Substitutions in a minibinder against an MBL fold metallo-hydrolase

The target is an MBL fold metallo-hydrolase from an Omnitrophica bacterium, possibly a single domain of it.

Target sequence: MDLMKITKVVISHQHWDHIQGLNGLLEMNKGITVYVCAHSNKNFKDRILKQKAKLVEVKEKINIKEGVYSSGECLISYKGEKIAEQSLIIERGKDLVLLCGCAHFGVLNIIEKVRRSFNKDIYCLIGGFHLMDKEKRFIEFVVRECRKAVKKIAPSHCTGFLGVSLFREVFKEDFLEIKVGKEIGF

Starting binder: MKRKFRVRWEDQSKSNRAKAKLSLEALFADIKDSDSEPLLFMFPVEIGGKIKEHIIIIRPIKES

In silico complex, binder last:
Amino acid sequence: MDLMKITKVVISHQHWDHIQGLNGLLEMNKGITVYVCAHSNKNFKDRILKQKAKLVEVKEKINIKEGVYSSGECLISYKGEKIAEQSLIIERGKDLVLLCGCAHFGVLNIIEKVRRSFNKDIYCLIGGFHLMDKEKRFIEFVVRECRKAVKKIAPSHCTGFLGVSLFREVFKEDFLEIKVGKEIGF
Amino acid sequence: MKRKFRVRWEDQSKSNRAKAKLSLEALFADIKDSDSEPLLFMFPVEIGGKIKEHIIIIRPIKES
């Protein structure tokens, strides 16, 4: 696959120090449009503009390309920082695939926002659910509510080991493994 | 009309821009479908007190 075929990059949320992949990509391909949360750090946005990339600031739900949307930005305080975060949605006709980076806004809150915004069921939820530092009873609650709300689930490592284990136990055949370098089809 | 998507998760944690470029070139050389325009979803992830860059690659495909 030619890197020059990439025209669009979406940033879930930013960390000022960890953008070398984006910087490298923008050096190799000047035709990219970068979609960032509107409340992203100004210095982060300025660095993208200095690379002469096109910048789109996402506030509300927006169509990125045919069948793919940003949820719009969610604002939250995390570890004393304000984080602006967006999720991606793939539309599968009657239902949705929801992709979260780390779900700092809260995975159940993101699910509710997306369901209200699209008025469709979520077939698969993929990503990090940020449960690593939560008590077991809370994680069990989240897992059970997710089971009611989505058909399939694919939790990433930033979910936490206990969370991943409980999702696997409850979802069974509907638990999908995230393996680096492997594709999942929808 | 049918449109399907393939979703791929990657770790792009590189210490500098030059290594990140080589890693991206290797990643895309490994992707077979040349008919699709991929979309990248990029974000930092904190794992074990360290922050790593992750990429989800979203590839639309046509199915006949």

All structures and binding outcomes here are computed predictions, and none has been measured.

Step 1. What is the verdict on threonine in place of Leu39, in the binder's second strand?

Prediction: Neutral, so the starting design remains the running best. Leucine rests against the target's Lys8, Ile64, Lys65 and Val68, while the shorter threonine keeps only Lys8. Binder Ile58 picks up target Ile90. Either this compensates or leucine's extra reach contributes little.

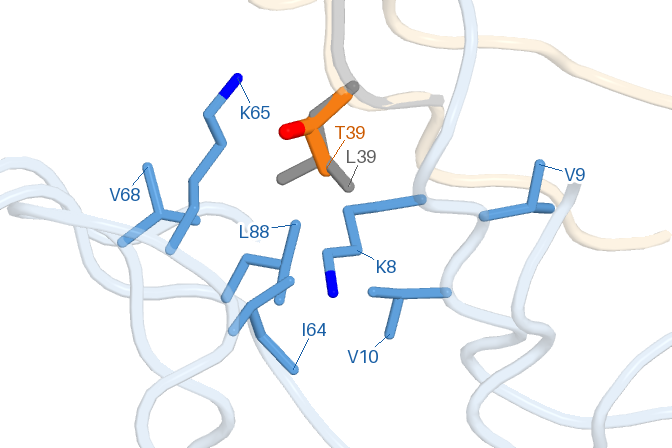
Threonine in place of Leu39 near target Lys8, Ile64, Lys65 and Val68, with the old side chain gray, the new one orange and target residues blue. Here and below, any dashes link polar atoms that lie close in one sampled model; the discussion ignores those that don't recur across predictions.

Step 2. Say we put glutamine in place of Leu24, leucine in place of Ile31 and isoleucine in place of Glu53. Does binding gain, lose or hold?

Prediction: A large loss. In the binder's helix, Leu24 lies against target Leu25 and Met28, where polar glutamine finds no steady contact. Loop residue 31 still touches target Met1 but loses its backbone hydrogen bond there. In the third strand, Glu53 hydrogen-bonds to the backbone of target Gln20, Gly21 and Leu22, which isoleucine's side chain cannot do. Any of these changes could contribute.

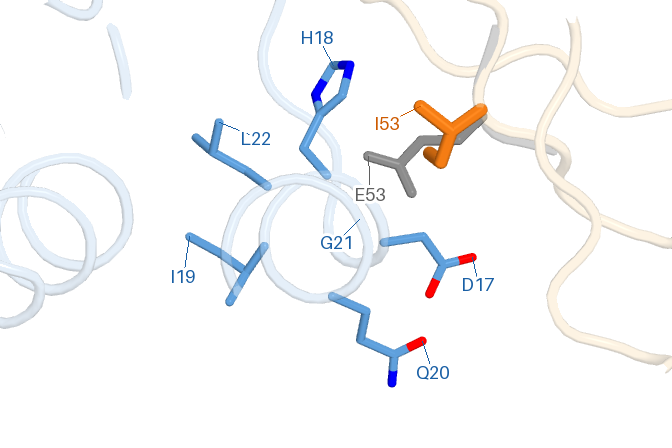
Isoleucine in place of Glu53, with target His18, Ile19, Gln20, Gly21 and Leu22.

Step 3. How does a variant with arginine in place of Lys21 bind compared with the running best?

Prediction: It binds more weakly. This helix lysine forms a salt bridge with target Glu27. Arginine keeps the contacts with target Gly24 and Met28 but loses the bridge, and binder Leu24 slips off Met28. The charge is unchanged, so the shape of the side chain probably matters.

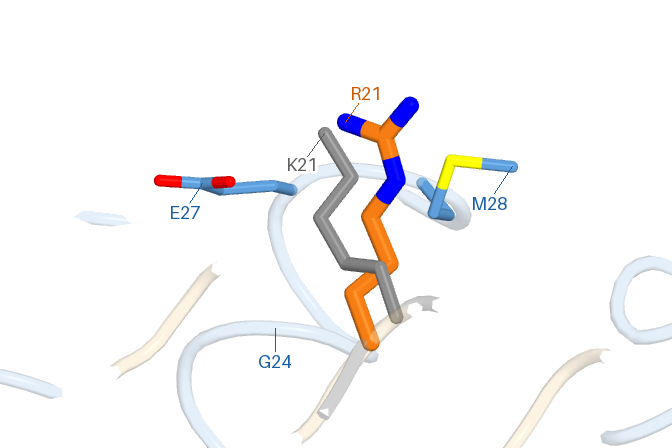
Arginine in place of Lys21, with target Gly24, Glu27 and Met28.

Step 4. Could histidine in place of Val7, leucine in place of Phe28 and histidine in place of Glu53 weaken the interaction?

Prediction: Yes, severely. In the running best, Val7 of the first strand pairs with the backbone of target Ile184 and touches Phe186. Phe28 in the helix covers target Met1, Leu3 and Ile6, and Glu53 makes its hydrogen bonds. The variant cannot be placed reliably on the target, so its contacts are unknown and no single substitution can be blamed.

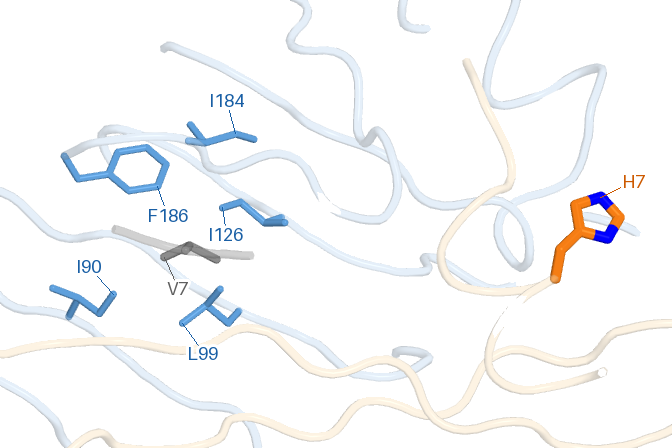
Histidine in place of Val7, with the variant laid onto the earlier design's pose near target Leu99, Ile184 and Phe186.

Step 5. What is the verdict on aspartate in place of Glu25?

Prediction: Detrimental. From the helix, glutamate lies against target Met28. Aspartate, a carbon shorter, only grazes Met28 and Leu3, and binder Leu24 also loses Met28. A new salt bridge from binder Asp33 to target Lys5 does not make up the difference. Lost reach and aspartate's poorer fit to helices are plausible causes.

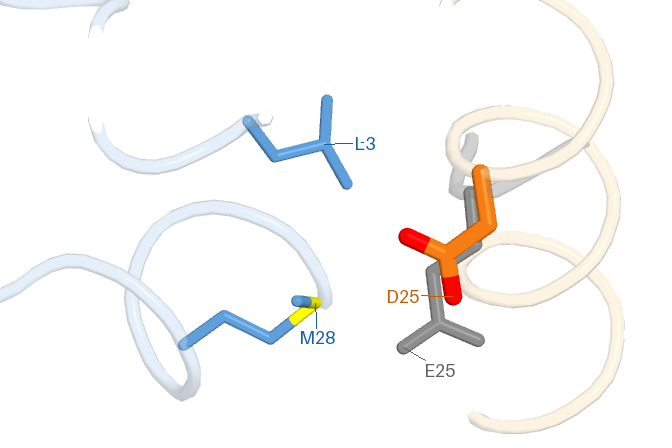
Aspartate in place of Glu25, with target Leu3 and Met28.

Step 6. Say we introduce lysine in place of Arg6, tyrosine in place of Trp9 and leucine in place of Met42. Is that a gain, a loss or no real change?

Prediction: A loss. In the first strand, lysine keeps arginine's contact with target Glu183. Tyrosine retains target Ser156, Ile178 and the backbone bond to Gly181, but misses Gly127, which the larger tryptophan reaches. In the second strand, leucine keeps methionine's contacts except target Gly21. Thinner packing may be responsible, though the effects cannot be separated.

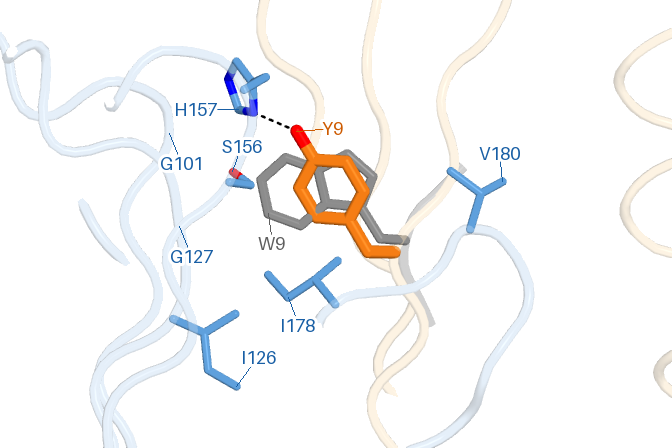
Tyrosine in place of Trp9, with target Gly127, Ser156 and Ile178.

Step 7. With arginine in place of Glu10, how does binding compare with the running best?

Prediction: It is weaker. At the end of the first strand, glutamate accepts a hydrogen bond from the backbone of target Gly181. Arginine's side chain is a donor, and it simply rests on target Val180. Binder Arg6 and Arg8 gain salt bridges to target Glu183, but these apparently do not offset the lost bond and some loosened helix contacts.

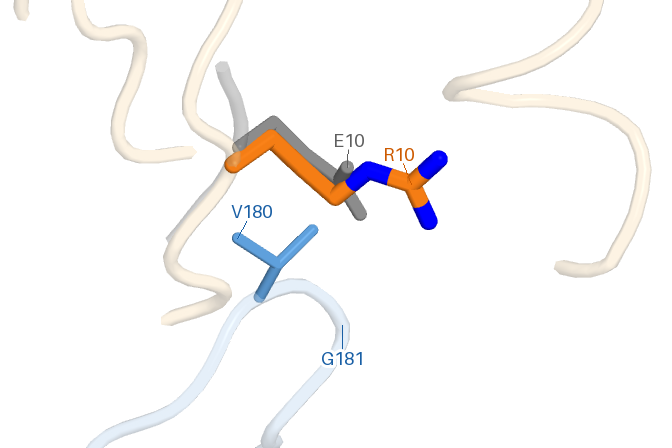
Arginine in place of Glu10, with target Val180 and Gly181.

Step 8. Could alanine in place of Lys14, valine in place of Arg17 and phenylalanine in place of Leu40 weaken the interaction?

Prediction: Unlikely; they should strengthen it, and this variant becomes the running best. Loop residue 14 only brushes target Gln20 before and after. In the helix, valine keeps only target Asn23, giving up contacts that include arginine's salt bridge to Glu27. In the second strand, phenylalanine loses a backbone bond to target Lys8 but keeps Ile6 and Val9 and reaches Leu25. Binder Phe5 also shifts onto target Val97 and Phe186. Fuller hydrophobic packing is a reasonable explanation, but none of these substitutions is tested alone.

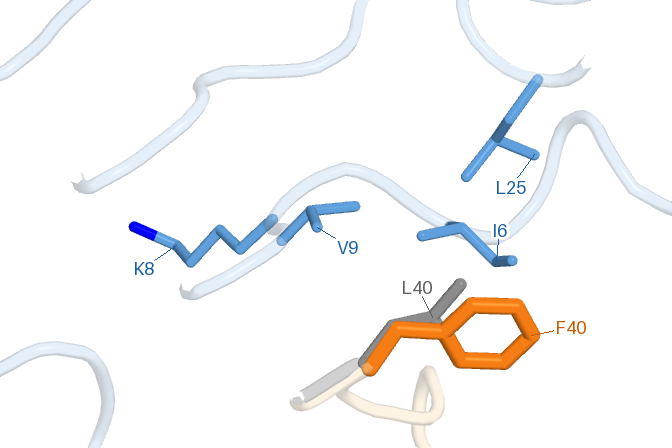
Phenylalanine in place of Leu40, with target Ile6, Lys8, Val9 and Leu25.

Step 9. What is the verdict on arginine in place of Lys4?

Prediction: Neutral, and the running best stands. Both side chains are long and positive, and from this loop position both scarcely meet target Phe186. With only small shifts elsewhere, a similar result is unsurprising.

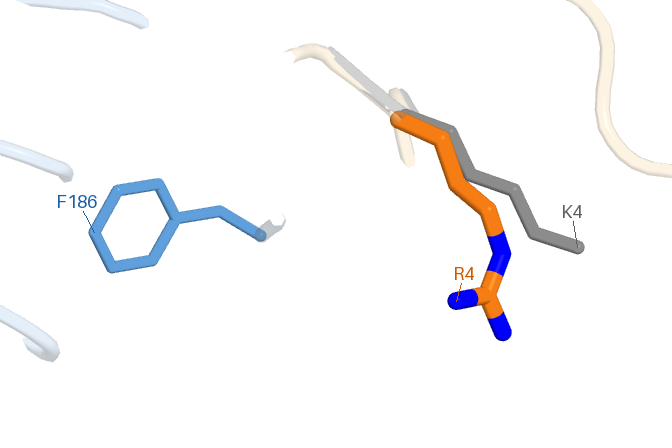
Arginine in place of Lys4, with target Phe186.

Step 10. Say we put methionine in place of Arg3, glutamine in place of Ser15 and histidine in place of Ala20. Does binding gain, lose or hold?

Prediction: A large loss. In the opening loop, Arg3 forms a salt bridge with target Glu66, which uncharged methionine can only touch. Loop residue 15 loses its faint contact with target Gln20. In the helix, histidine trades alanine's Gln20 contact for a hydrogen bond to target Gly21. Binder Phe5 also leaves target Val97 and Phe186. The lost charge pair and added bulk are both suspects.

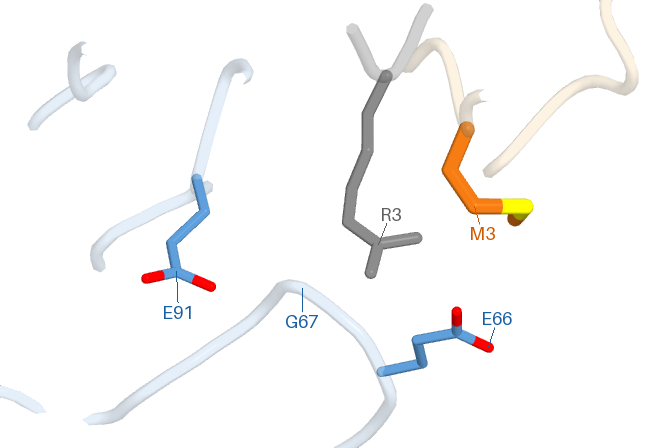
Methionine in place of Arg3, with target Glu66, Gly67 and Glu91.

Step 11. How does a variant with isoleucine in place of Phe5 bind compared with the running best?

Prediction: It binds more weakly. From the first strand, the ring spans target Ile90, Arg92, Val97 and Phe186. Isoleucine preserves the backbone bond to Phe186, but its side chain meets only Ile90. This suggests that the patch needs a broad side chain as well as a hydrophobic one.

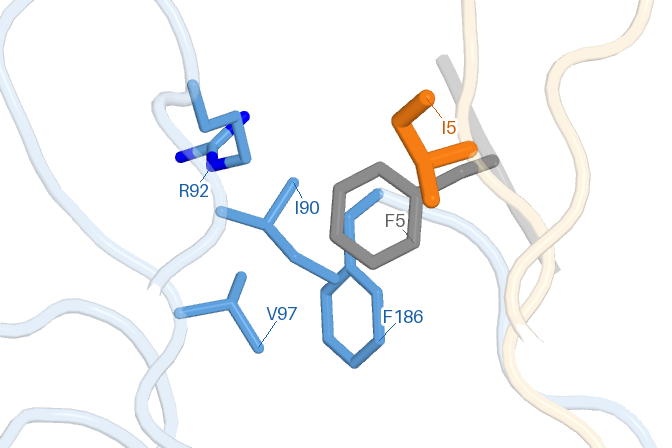
Isoleucine in place of Phe5, with target Ile90, Arg92, Val97 and Phe186.

Step 12. Could lysine in place of Glu53 weaken the interaction?

Prediction: Yes, it likely does. Lysine still touches target Ile19 and Gly21 but loses the hydrogen bonds to the backbone of Gln20, Gly21 and Leu22. Backbone NH groups at the start of a helix suit a negatively charged acceptor. That would also fit the poor showing of the earlier variants carrying isoleucine or histidine here.

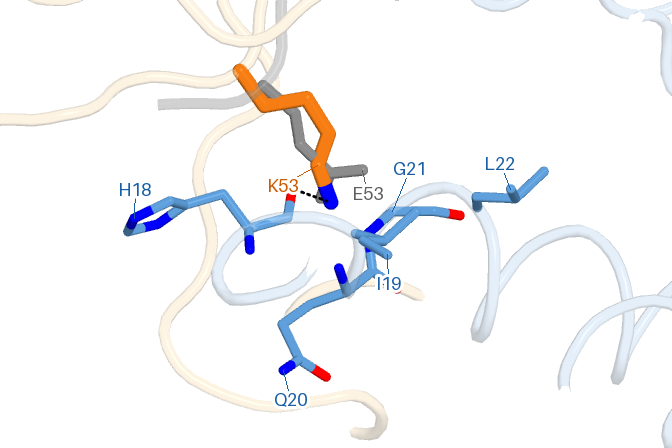
Lysine in place of Glu53, with target Ile19, Gln20, Gly21 and Leu22.

Step 13. What is the verdict on proline in place of Arg3, tyrosine in place of Trp9 and proline in place of Phe43?

Prediction: Strongly detrimental. Residue 3 abandons its salt bridge with target Glu66 and moves to Gly185 and Phe186. Tyrosine again misses target Gly127. In the second strand, Phe43 covers target Ser12, His13, Gly101 and Cys102, whereas proline keeps only Gly101 and is generally a poor strand former. The damage may be shared.

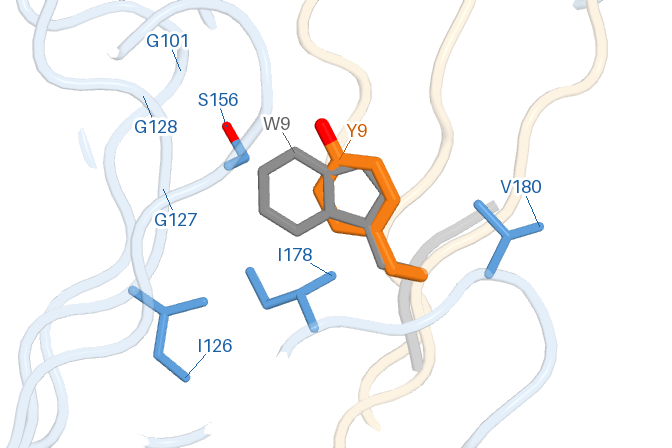
Tyrosine in place of Trp9, with target Gly127, Ser156 and Ile178.

Step 14. Say we engineer phenylalanine in place of Lys4. Is that a gain, a loss or no real change?

Prediction: A gain, and this variant becomes the running best. Like lysine and arginine, phenylalanine only grazes target Phe186, and no contact changes elsewhere. The contacts do not explain the improvement.

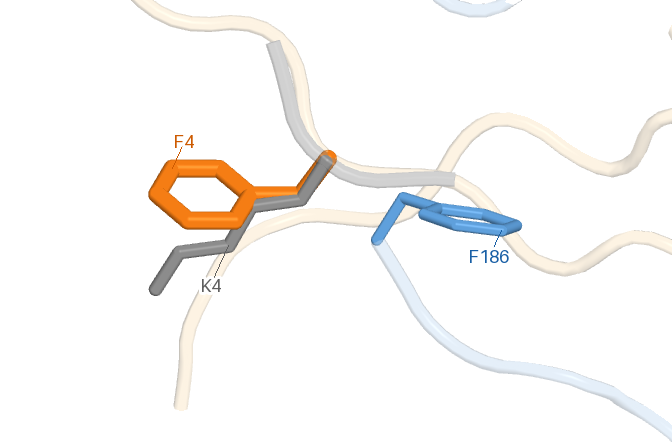
Phenylalanine in place of Lys4, with target Phe186.

Step 15. With phenylalanine in place of Val17, how does binding compare with the running best?

Prediction: It is much weaker. Valine touches only target Asn23, while the ring extends to Gly24 and Glu27. Binder Lys21 loses both of those residues, including its salt bridge to Glu27. The original, flexible arginine coexisted with that bridge, so the rigid ring probably crowds the lysine out.

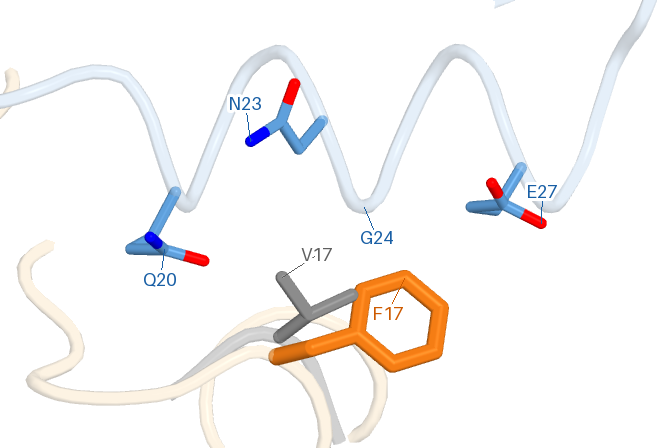
Phenylalanine in place of Val17, with target Asn23, Gly24 and Glu27.

Step 16. Could lysine in place of Ala20, serine in place of Asp33 and tyrosine in place of Phe40 weaken the interaction?

Prediction: Yes, greatly. Lysine loses alanine's contact with target Gln20, and serine loses aspartate's faint loop contacts with target Met1, Asp2 and Lys5. Tyrosine keeps phenylalanine's contacts and regains the backbone bond to target Lys8, but brings a hydroxyl toward hydrophobic Ile6, Val9 and Leu25. That hydroxyl or the bulk at position 20 may be costly, though neither is isolated.

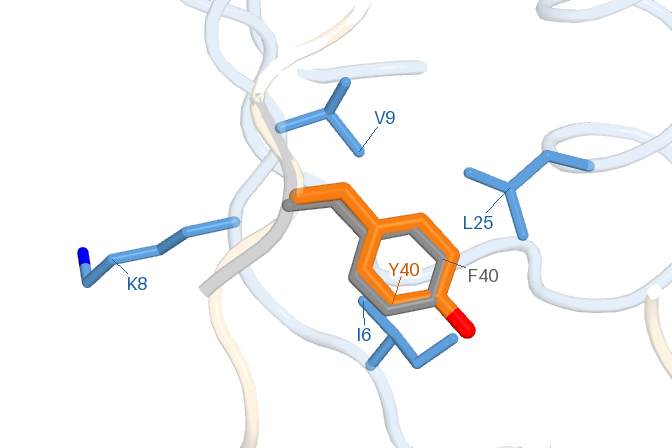
Tyrosine in place of Phe40, with target Ile6, Lys8, Val9 and Leu25.

Step 17. What is the verdict on serine in place of Pro44?

Prediction: Detrimental. In the second strand, proline nestles against target His13, Gln14 and His15, and its backbone hydrogen-bonds to His13. Serine replaces all this with a hydrogen bond to the backbone of His15. Proline's ring and fixed geometry seem to suit this loop better.

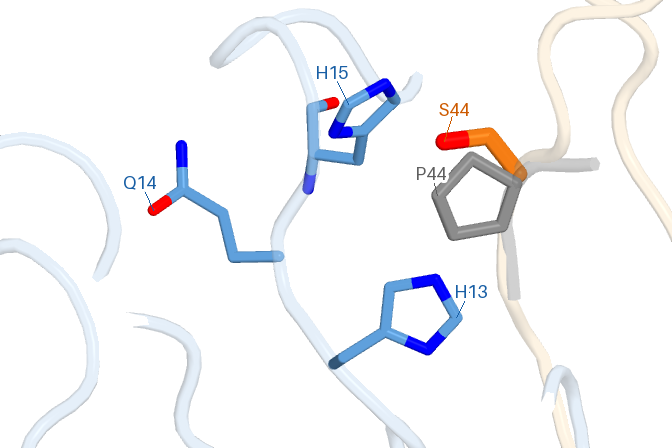
Serine in place of Pro44, with target His13, Gln14 and His15.

The best design overall comes from step 14 and is predicted to bind far better than the start. It carries phenylalanine in place of Lys4, alanine in place of Lys14, valine in place of Arg17 and phenylalanine in place of Leu40.

Final binder: MKRFFRVRWEDQSASNVAKAKLSLEALFADIKDSDSEPLFFMFPVEIGGKIKEHIIIIRPIKES

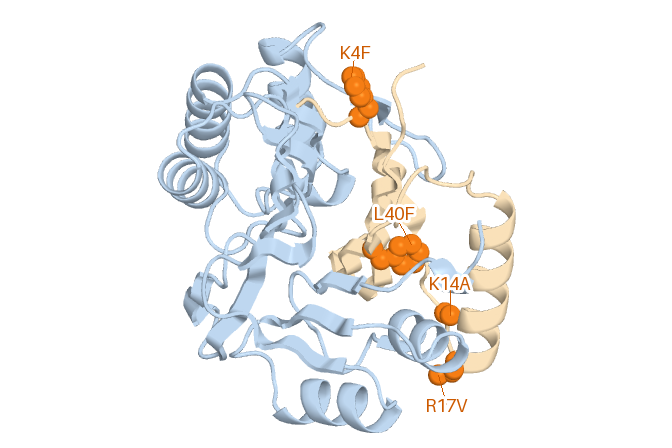
The final complex, with the target pale blue, the binder pale orange and the side chains that differ from the start as orange spheres.

Against this target, the predictions favor a binder whose strands pair with the backbone around target Val10 to Ser12 and Gly181 to Phe186, with broad hydrophobic side chains alongside. Binder Phe5 has the most direct support, covering target Ile90, Val97 and Phe186. Trp9, Phe40 and Phe43 also look well suited, though they are only changed in combinations. Pro44 is preferred against target His13 to His15, and phenylalanine at position 4 helps for reasons that remain unclear.

The favored polar contacts are precise. Binder Glu53 and Glu10 supply acceptors for the target's backbone, Lys21 pairs with target Glu27, and Arg3, on less direct evidence, with target Glu66. Binder Leu24, Glu25 and Phe28 cover the patch around target Leu25 and Met28.

The predictions argue against reversing the charge at binder positions 10 or 53, shrinking Phe5 or Glu25, swapping Lys21 for arginine, or placing a rigid ring at 17, and more tentatively against enlarging Ala20. Position 39 tolerates a smaller, polar side chain. An added contact is worth little if it displaces a well-placed neighbor.